The target was small ribosomal subunit protein eS24 from Euryarchaeota.

Target sequence: MELEIINERDNPLFNRKELNVKIIHDGGTPKISEIRDKLSALKSFKMDSFVVRSIETGYGKAESIGKVFVYADPKNMMKIEQQYILKRNGLIEEKKEEN

Starting antibody Fv, with heavy (HC) and light (LC) chains each numbered sequentially: VH: QVQLQQSGAELARPGASVKLSCKASGYTSTRDSTQWLKQRPGQGLEWIGAILPSLGIIKFTQKFKDKATLTADKSSTTAYMQLSSLASEDSAVYYCARGDLLPFGLDYWGQGTTLTVSS VL: QAVVTQESALTTSPGETVTLTCRSSTGPSTFYKQINWVQEKPDHLFTGLIGGNVDRVPGVPARFSGSLIGDKAALIITGAQTEDEAIYFCALLYEFLNVFGGGTKLTVL

Structure prediction before any mutation:
């Protein structure tokens, strides 16, 4: 799996960066946990400072577009993001699985 | 707490190779990377490189690109660094480190392995 | 080529607050760069203190904190103790590379 930031936008109202990430994979759409691990490793994002909000895979393609929000302050992220997004990213309760 | 146990002191001749090990114990994560550092007497720390086996990532500072090789045992929590074509400037204490906060963080450190390269 | 600069030495007294600074030639960033702080005590005893600019490593005393102040990263020791006498390294993490500063030797009376 390879990742490339294809564009980014600053959102100063929420003090975050909003990214579209191209995800090149040789199988089915990767899990959010795998994408998070690789983003943190590649871009030095703190695990508690960003969310993968959505993954959209083109029909019949081994490529996906991930929408990723990166926050300067994890406390702000915890206030701003909806609970289901935080759960999907393993950032709150619902026992995140080991990688 | 994570504990990193490094292999014992090494004595080598110029031109030889040596393989250093770093075994992690305690609570561990599948995201674990192992980072390697060099300290010569009276010198600061030099970062050599890192390996993250779960993602297939291996990276080096340019200075060490042709000097060091990093591997990890998939069935254990042990990482290895091989140093090749040893010279006197390779005499140093070598550390491994591991991060929980970031994949390449420096949260936990091994005790160091002393390498002496002598004629 | 990133360069990380730290004070070579600082002196403080027990109970005082001391701030160690770390400047990167590329400047601090909260998005694509992270600052780690590492303590070296005598006999080459290395321990991580702060990761991700501000996050204390589990088990590190609460008197240690990290922050970003202007174009610098800072390690703040609130109420220094004699056992805090050590060398403190700042490391800049950017795209898998860690670049170390020269270290600050902290003397506590």
């Amino acid at each position: 799996m390879e990742l490339e930031i294809i564009n980014e936008r600053d959102n100063p109202l929420f003090n975050r960066k909003e990214l579209n990430v191209k995800i090149i994979h040789d199988g089915g759409t990767p899990k959010i946990s795998e994408i998070r691990d690789k983003l943190s490793a590649l871009k030095s994002f703190k695990m508690d400072s960003f969310v993968v909000r959505s993954i959209e895979t083109g029909y019949g393609k081994a490529e996906s577009i991930g929408k990723v929000f990166v926050y300067a302050d994890p406390k702000n992220m915890m206030k701003i993001e909806q609970q289901y997004i935080l759960k999907r990213n393993g950032l709150i309760e619902e026992k995140k699985e080991e990688n | 707490q994570v504990q990193l146990q490094q292999s014992g002191a090494e004595l080598a001749r110029p031109g030889a190779s040596v393989k250093l090990s770093c075994k992690a114990s305690g609570y561990t994560s599948t995201r674990d990377s192992t980072q390697w550092l060099k300290q010569r007497p009276g010198q600061g720390l030099e970062w050599i490189g890192a390996i993250l086996p779960s993602l297939g990532i291996i990276k080096f500072t340019q200075k060490f690109k042709d000097k060091a090789t990093l591997t990890a045992d998939k069935s254990s929590t042990t990482a290895y660094m091989q140093l090749s074509s040893l010279a006197s400037e390779d005499s140093a204490v070598y550390y491994c480190a591991r991060g929980d906060l970031l994949p390449f963080g420096l949260d936990y450190w091994g005790q160091g392995t002393t390498l002496t390269v002598s004629s | 080529q990133a360069v990380v600069t730290q004070e070579s030495a600082l002196t403080t007294s027990p109970g005082e607050t001391v701030t160690l600074t770390c400047r990167s030639s590329t400047g601090p960033s909260t998005f694509y760069k992270q600052i780690n702080w590492v303590q070296e005590k005598p006999d080459h005893l290395f321990t991580g203190l702060i990761g991700g600019n501000v996050d204390r490593v589990p088990g590190v005393p609460a008197r240690f904190s990290g922050s970003l102040i202007g174009d610098k990263a800072a390690l703040i020791i609130t109420g220094a103790q004699t056992e805090d006498e050590a060398i403190y390294f700042c490391a800049l993490l950017y795209e898998f590379l860690n670049v170390f500063g020269g270290g600050t030797k902290l003397t506590v009376l």

All structures and outcomes described here were predicted by a model, and none was measured in an experiment.

The first variant, HC T30I, was about level with the starting design by the score. HC Thr30, in CDR-H1, had no consistent contact with the target, and the isoleucine only grazed target Asp37. A hydrocarbon side chain has little to offer a carboxylate, and the starting design remained the parent.

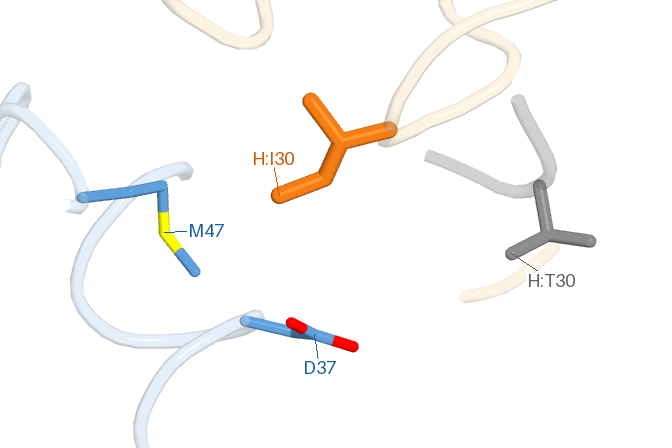
HC T30I near target Asp37 and Met47, with the old binder laid onto the new pose, the old side chain in gray, the new one in orange and target residues in blue. These views use one predicted model apiece and draw its polar contacts as dashes; the description keeps to bonds found in a majority of the models.

HC L102F with LC Y94R/F96Y was inferior to the parent by the score. In the parent, HC Leu102 of CDR-H3 lay against target Lys46, while in CDR-L3, LC Tyr94 brushed target Ser44 and LC Phe96 rested on target Ala41. The variant could not be placed reliably on the target, so there were no new contacts to interpret. Added bulk or polarity may have disturbed the packing, but no single substitution could be blamed.

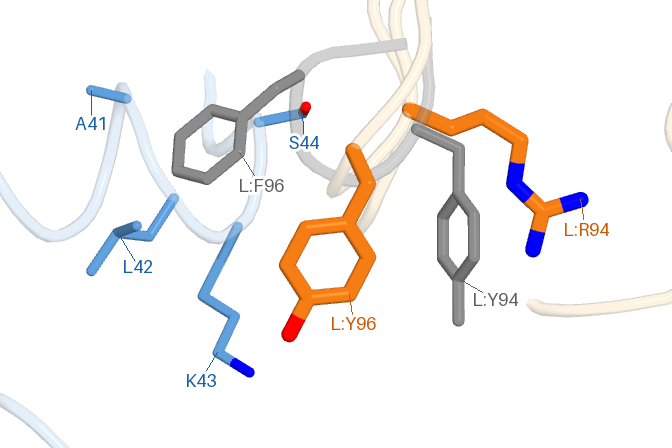
LC Y94R/F96Y with target Ala41, Leu42, Lys43 and Ser44.

Combining HC R31M with LC Y32N/D55K gave a far inferior score. All three original residues made polar contacts. HC Arg31 in CDR-H1 formed a salt bridge with target Asp37 and leaned on Met47. LC Tyr32 in CDR-L1 hydrogen-bonded to target Glu8 and lay against Lys17 and Phe45, and LC Asp55 in CDR-L2 paired with target Lys46. The variant had no trustworthy pose, but it had given up an aromatic ring and both salt-bridging groups, and LC Lys55 would be expected to repel target Lys46.

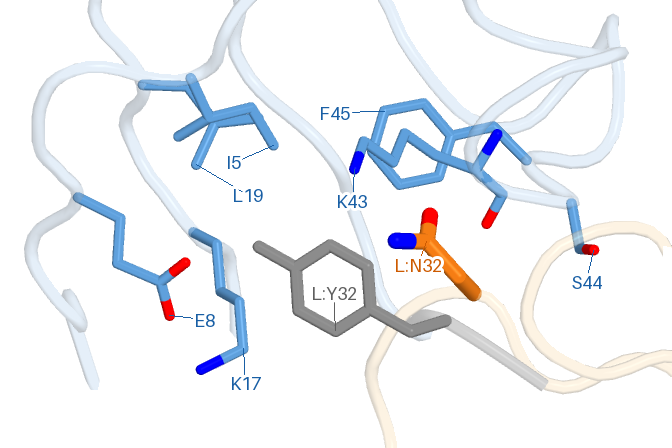
LC Y32N, with the variant laid onto the earlier design's pose, among target residues including Glu8, Lys17 and Phe45.

HC T30R was superior by the score and became the parent. The contacts did not explain the gain. Neither threonine nor arginine engaged the target steadily from this position, and neighbouring HC Arg31 lost its salt bridge to target Asp37.

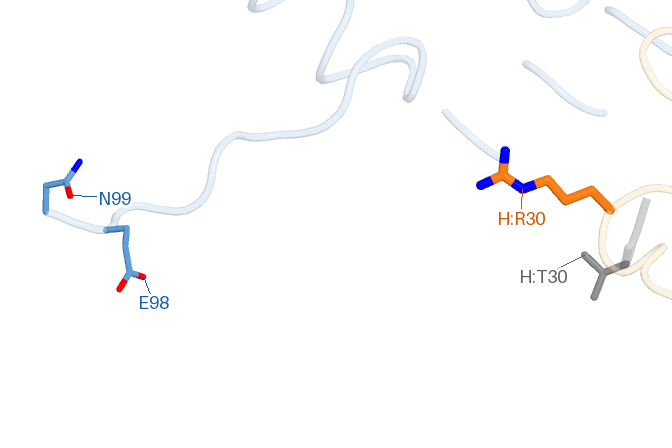
HC T30R with target Glu98 and Asn99.

HC F104Q with LC F31I/V54Y scored as superior to that parent, and all three substitutions were carried forward. In CDR-L1, LC Phe31 had covered target Arg16, Lys17, Val70, Tyr71 and Ala72. The isoleucine settled against target Lys17, Leu19 and Phe45, a largely nonpolar patch that plausibly suited a compact, branched side chain. In CDR-H3, HC Gln104 only skimmed target Ala41, where the phenylalanine had packed, and in CDR-L2, LC Tyr54 was as marginal to target Lys46 as the valine had been.

Elsewhere, HC Ile57 reached target Leu42, and HC Leu101 gained a main-chain hydrogen bond with target Met47 and contact with Asp48. LC Tyr32 came off target Lys17, and LC Gln34 off target Lys46. The credit could not be assigned to any one substitution.

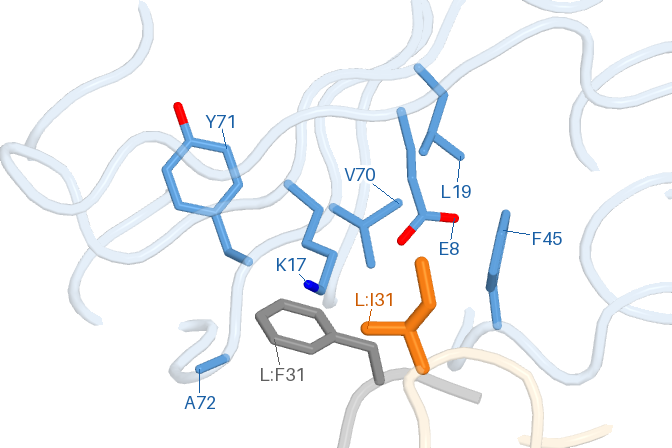
LC F31I among target residues including Lys17, Leu19, Phe45 and Val70.

LC Y32D was far inferior by the score. The tyrosine had hydrogen-bonded to target Glu8 and packed against Glu8, Lys43 and Phae45, of which the aspartate kept only Phe45. Farther off, HC Leu101 lost its hold on target Met47 and Asp48, and new contacts from LC Gln34 and LC Glu95 evidently did not compensate. The likely trouble was the exchange of a long aromatic hydrogen-bond donor for a short acid near a target glutamate.

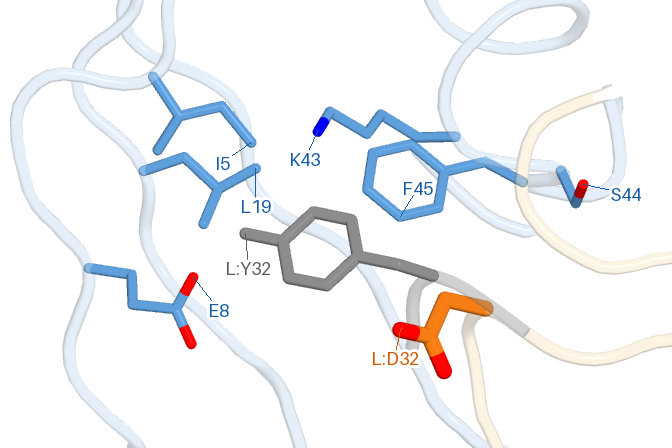
LC Y32D with target residues including Glu8, Lys43 and Phe45.

The variant HC L101I with LC Y32A/D55P also returned a far inferior score. In the parent, HC Leu101 of CDR-H3 met target Met47 and Asp48, LC Tyr32 bonded to target Glu8, and LC Asp55 bridged to target Lys46. Alanine and proline could supply neither of those LC side-chain bonds, which was a plausible cause, although the variant yielded no dependable pose in which to check it.

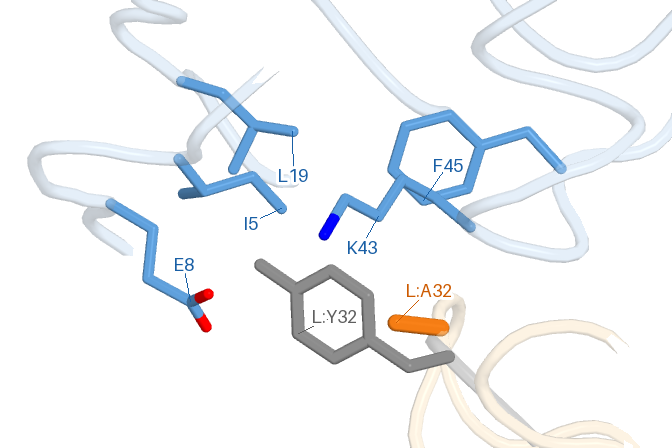
LC Y32A with target Ile5, Glu8, Leu19, Lys43 and Phe45.

LC Y54I left the score essentially unchanged, and the parent kept its tyrosine. Both side chains made only glancing contact with target Lys46, suggesting that this position at the rim contributed little.

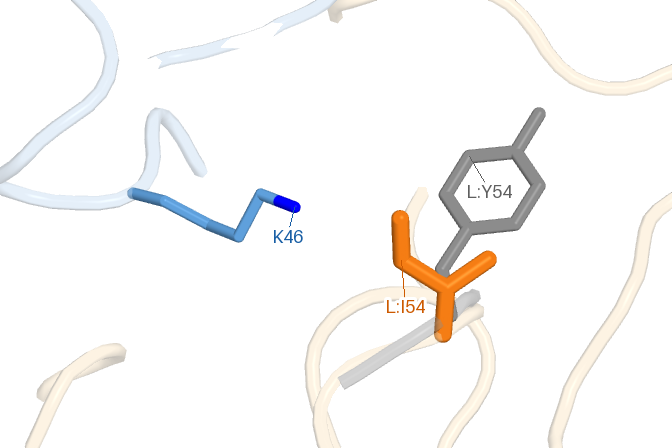
LC Y54I beside target Lys46.

HC L55I/L102Y with LC Y54W proved far inferior by the score. In CDR-H2, HC Ile55 preserved the leucine's packing against target Asp37 and Lys38, and LC Trp54 only brushed target Lys46 and Ala72. The larger change was in CDR-H3, where HC residue 102 moved from target Ser44 and Lys46 to Met47 and Asp48. HC Leu101 shifted from that pair to target Asp37 and Ala41, and HC Pro103 left target Ser40. The tyrosine may have displaced the loop, though this variant did not isolate its effect.

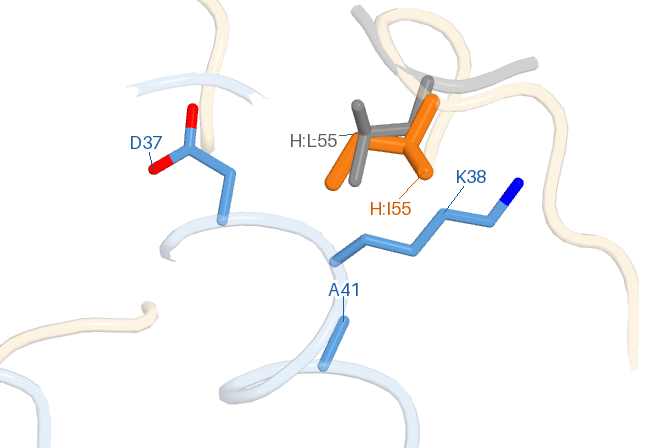
HC L55I with target Asp37, Lys38 and Ala41.

With LC Y94P, the score was far inferior to the parent's. The tyrosine had hardly touched target Ser44, yet the variant could not be positioned with confidence. Proline restricts the backbone and removes an amide hydrogen, so it may have distorted CDR-L3 and moved neighbours that did engage the target.

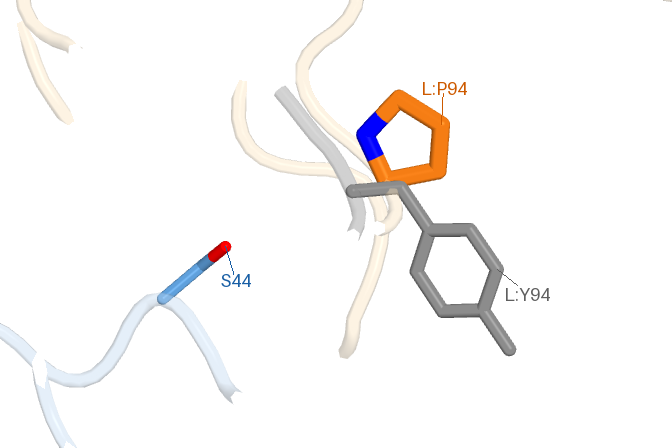
LC Y94P near target Ser44, with the variant laid onto the earlier design's pose.

HC I57L roughly tied with the parent by the score and was not kept. Both isomers lay against target Leu42 from CDR-H2, so this hydrophobic contact appeared indifferent to where the side chain branched.

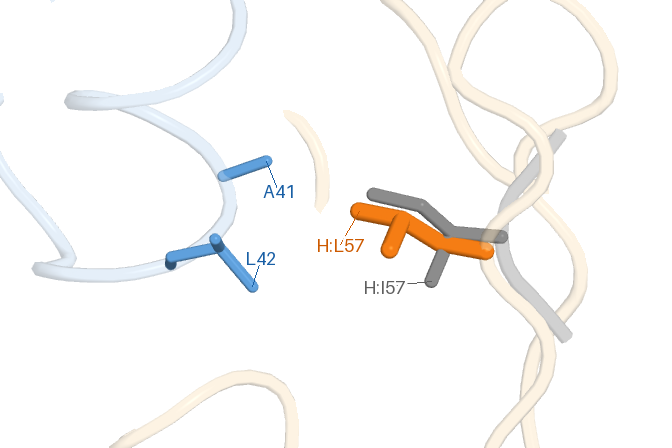
HC I57L with target Ala41 and Leu42.

LC I31F/Y32D/E95D came out far inferior by the score. LC Phe31 returned to its original patch around target Lys17 and Val70, giving up Leu19 and Phe45. LC Asp95 in CDR-L3, like the glutamate, touched the target only lightly. LC Asp32 again kept target Phe45 but lost Glu8 and Lys43. Since LC Y32D had caused a large drop alone, it was probably enough to explain this one.

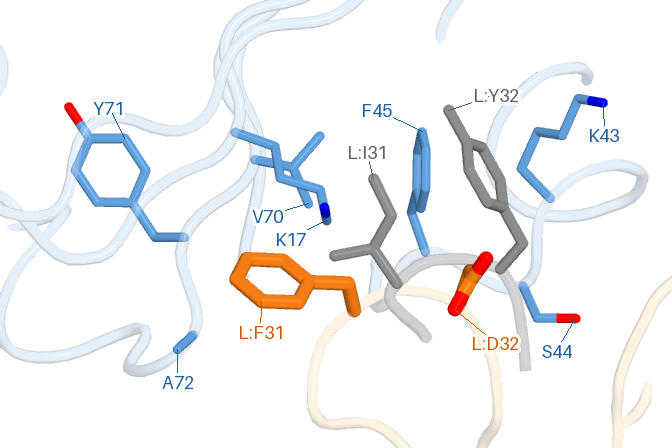
LC I31F/Y32D with target residues including Lys17, Lys43, Phe45 and Val70.

HC L52R was likewise far inferior by the score. The CDR-H2 leucine had just reached target Ala41, and the variant gave no reliable pose. A long, charged side chain may have been hard to accommodate so near the target helix, but the contacts could not establish this.

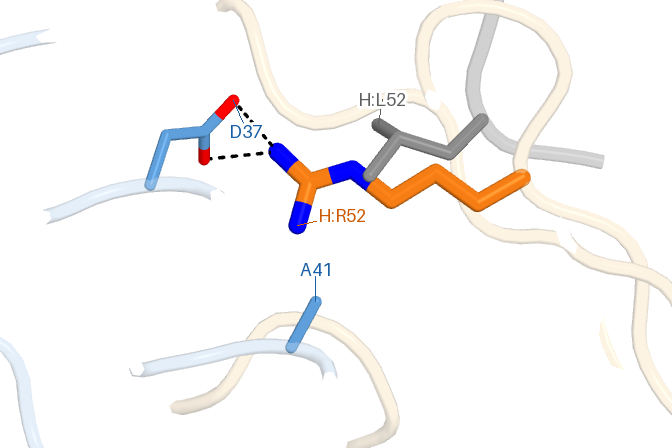
HC L52R with target Asp37 and Ala41.

HC L102H produced an inferior score. The leucine had lain against target Ser44 and Lys46, whereas the histidine met target Met47, and HC Leu101 again moved to target Asp37 and Ala41. Phenylalanine, tyrosine and histidine at HC 102 had all appeared in inferior variants, which suggested a preference for leucine over a ring, although only histidine was tested alone.

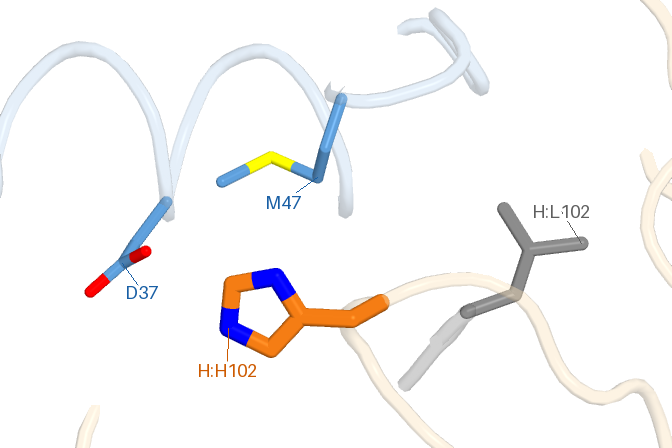
HC L102H with target Asp37 and Met47, the old binder laid onto the new pose.

HC P103L was superior by the score and was kept. The CDR-H3 proline had sat against target Ser40 and Ala41, while the leucine made no persistent target contact, so the benefit was presumably indirect, perhaps through a less constrained loop. HC Leu55 traded packing against target Lys38 for a backbone hydrogen bond to it, HC Ile57 gained contact with that lysine, and HC Leu101 reached target Asp37. HC Leu101 also lost its main-chain bond to target Met47, as it had in several inferior variants, so that bond was apparently dispensable.

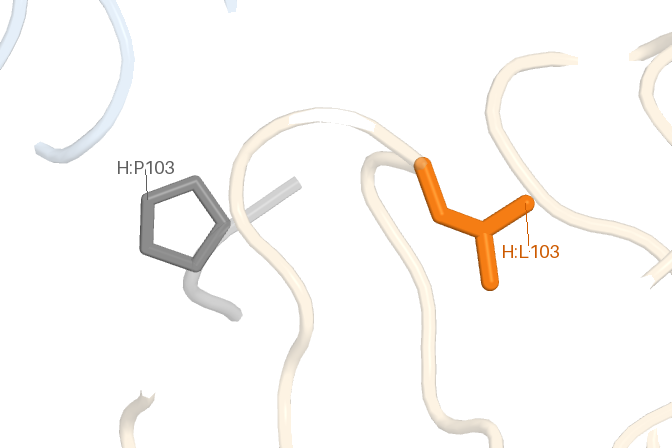
HC P103L, with the old binder laid onto the new pose and no target residue close enough to be drawn.

That variant was the best design overall, far superior to the start by the score and with a confidently predicted interface. It carried HC T30R/P103L/F104Q and LC F31I/V54Y.

Final sequence: VH: QVQLQQSGAELARPGASVKLSCKASGYTSRRDSTQWLKQRPGQGLEWIGAILPSLGIIKFTQKFKDKATLTADKSSTTAYMQLSSLASEDSAVYYCARGDLLLQGLDYWGQGTTLTVSS VL: QAVVTQESALTTSPGETVTLTCRSSTGPSTIYKQINWVQEKPDHLFTGLIGGNYDRVPGVPARFSGSLIGDKAALIITGAQTEDEAIYFCALLYEFLNVFGGGTKLTVL

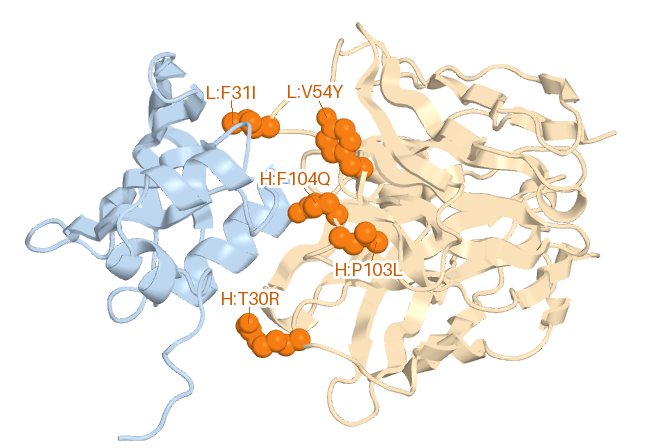
The whole final complex, with the target in pale blue, the binder in pale orange and side chains that differ from the start as orange spheres.

Along the target helix from Asp37 to Lys43, the predictions favored complementary charges at the ends and hydrophobic side chains between them. In the final model, HC Arg30 and HC Arg31 both formed salt bridges with target Asp37, and LC Glu95 formed one with target Lys43. HC Leu55, HC Ile57, HC Leu101 and LC Phe96 covered the helix face.

The following target loop was held largely by polar contacts. HC Gln104 hydrogen-bonded to target Ser40 and the backbone of Phe45, while LC Gln34 and the LC Leu93 backbone bonded to target Ser44. LC Asp55 and the LC Gly52 backbone engaged target Lys46, and HC Leu102 now lay against target Met47. Toward the target's strands, the clearest preference was for tyrosine at LC 32, which bonded to target Glu8 and packed against Ile5 and Phe45, with aliphatic LC Ile31 alongside.

The predictions disfavored an acid at LC 32, histidine and possibly other rings at HC 102, arginine at HC 52 and proline at LC 94, even though the last two positions scarcely touched the target. Loss of LC Asp55 was also suspect, but was tested only alongside other substitutions. Exchanges among hydrophobic residues at HC 57 and LC 54 made little difference when tested alone.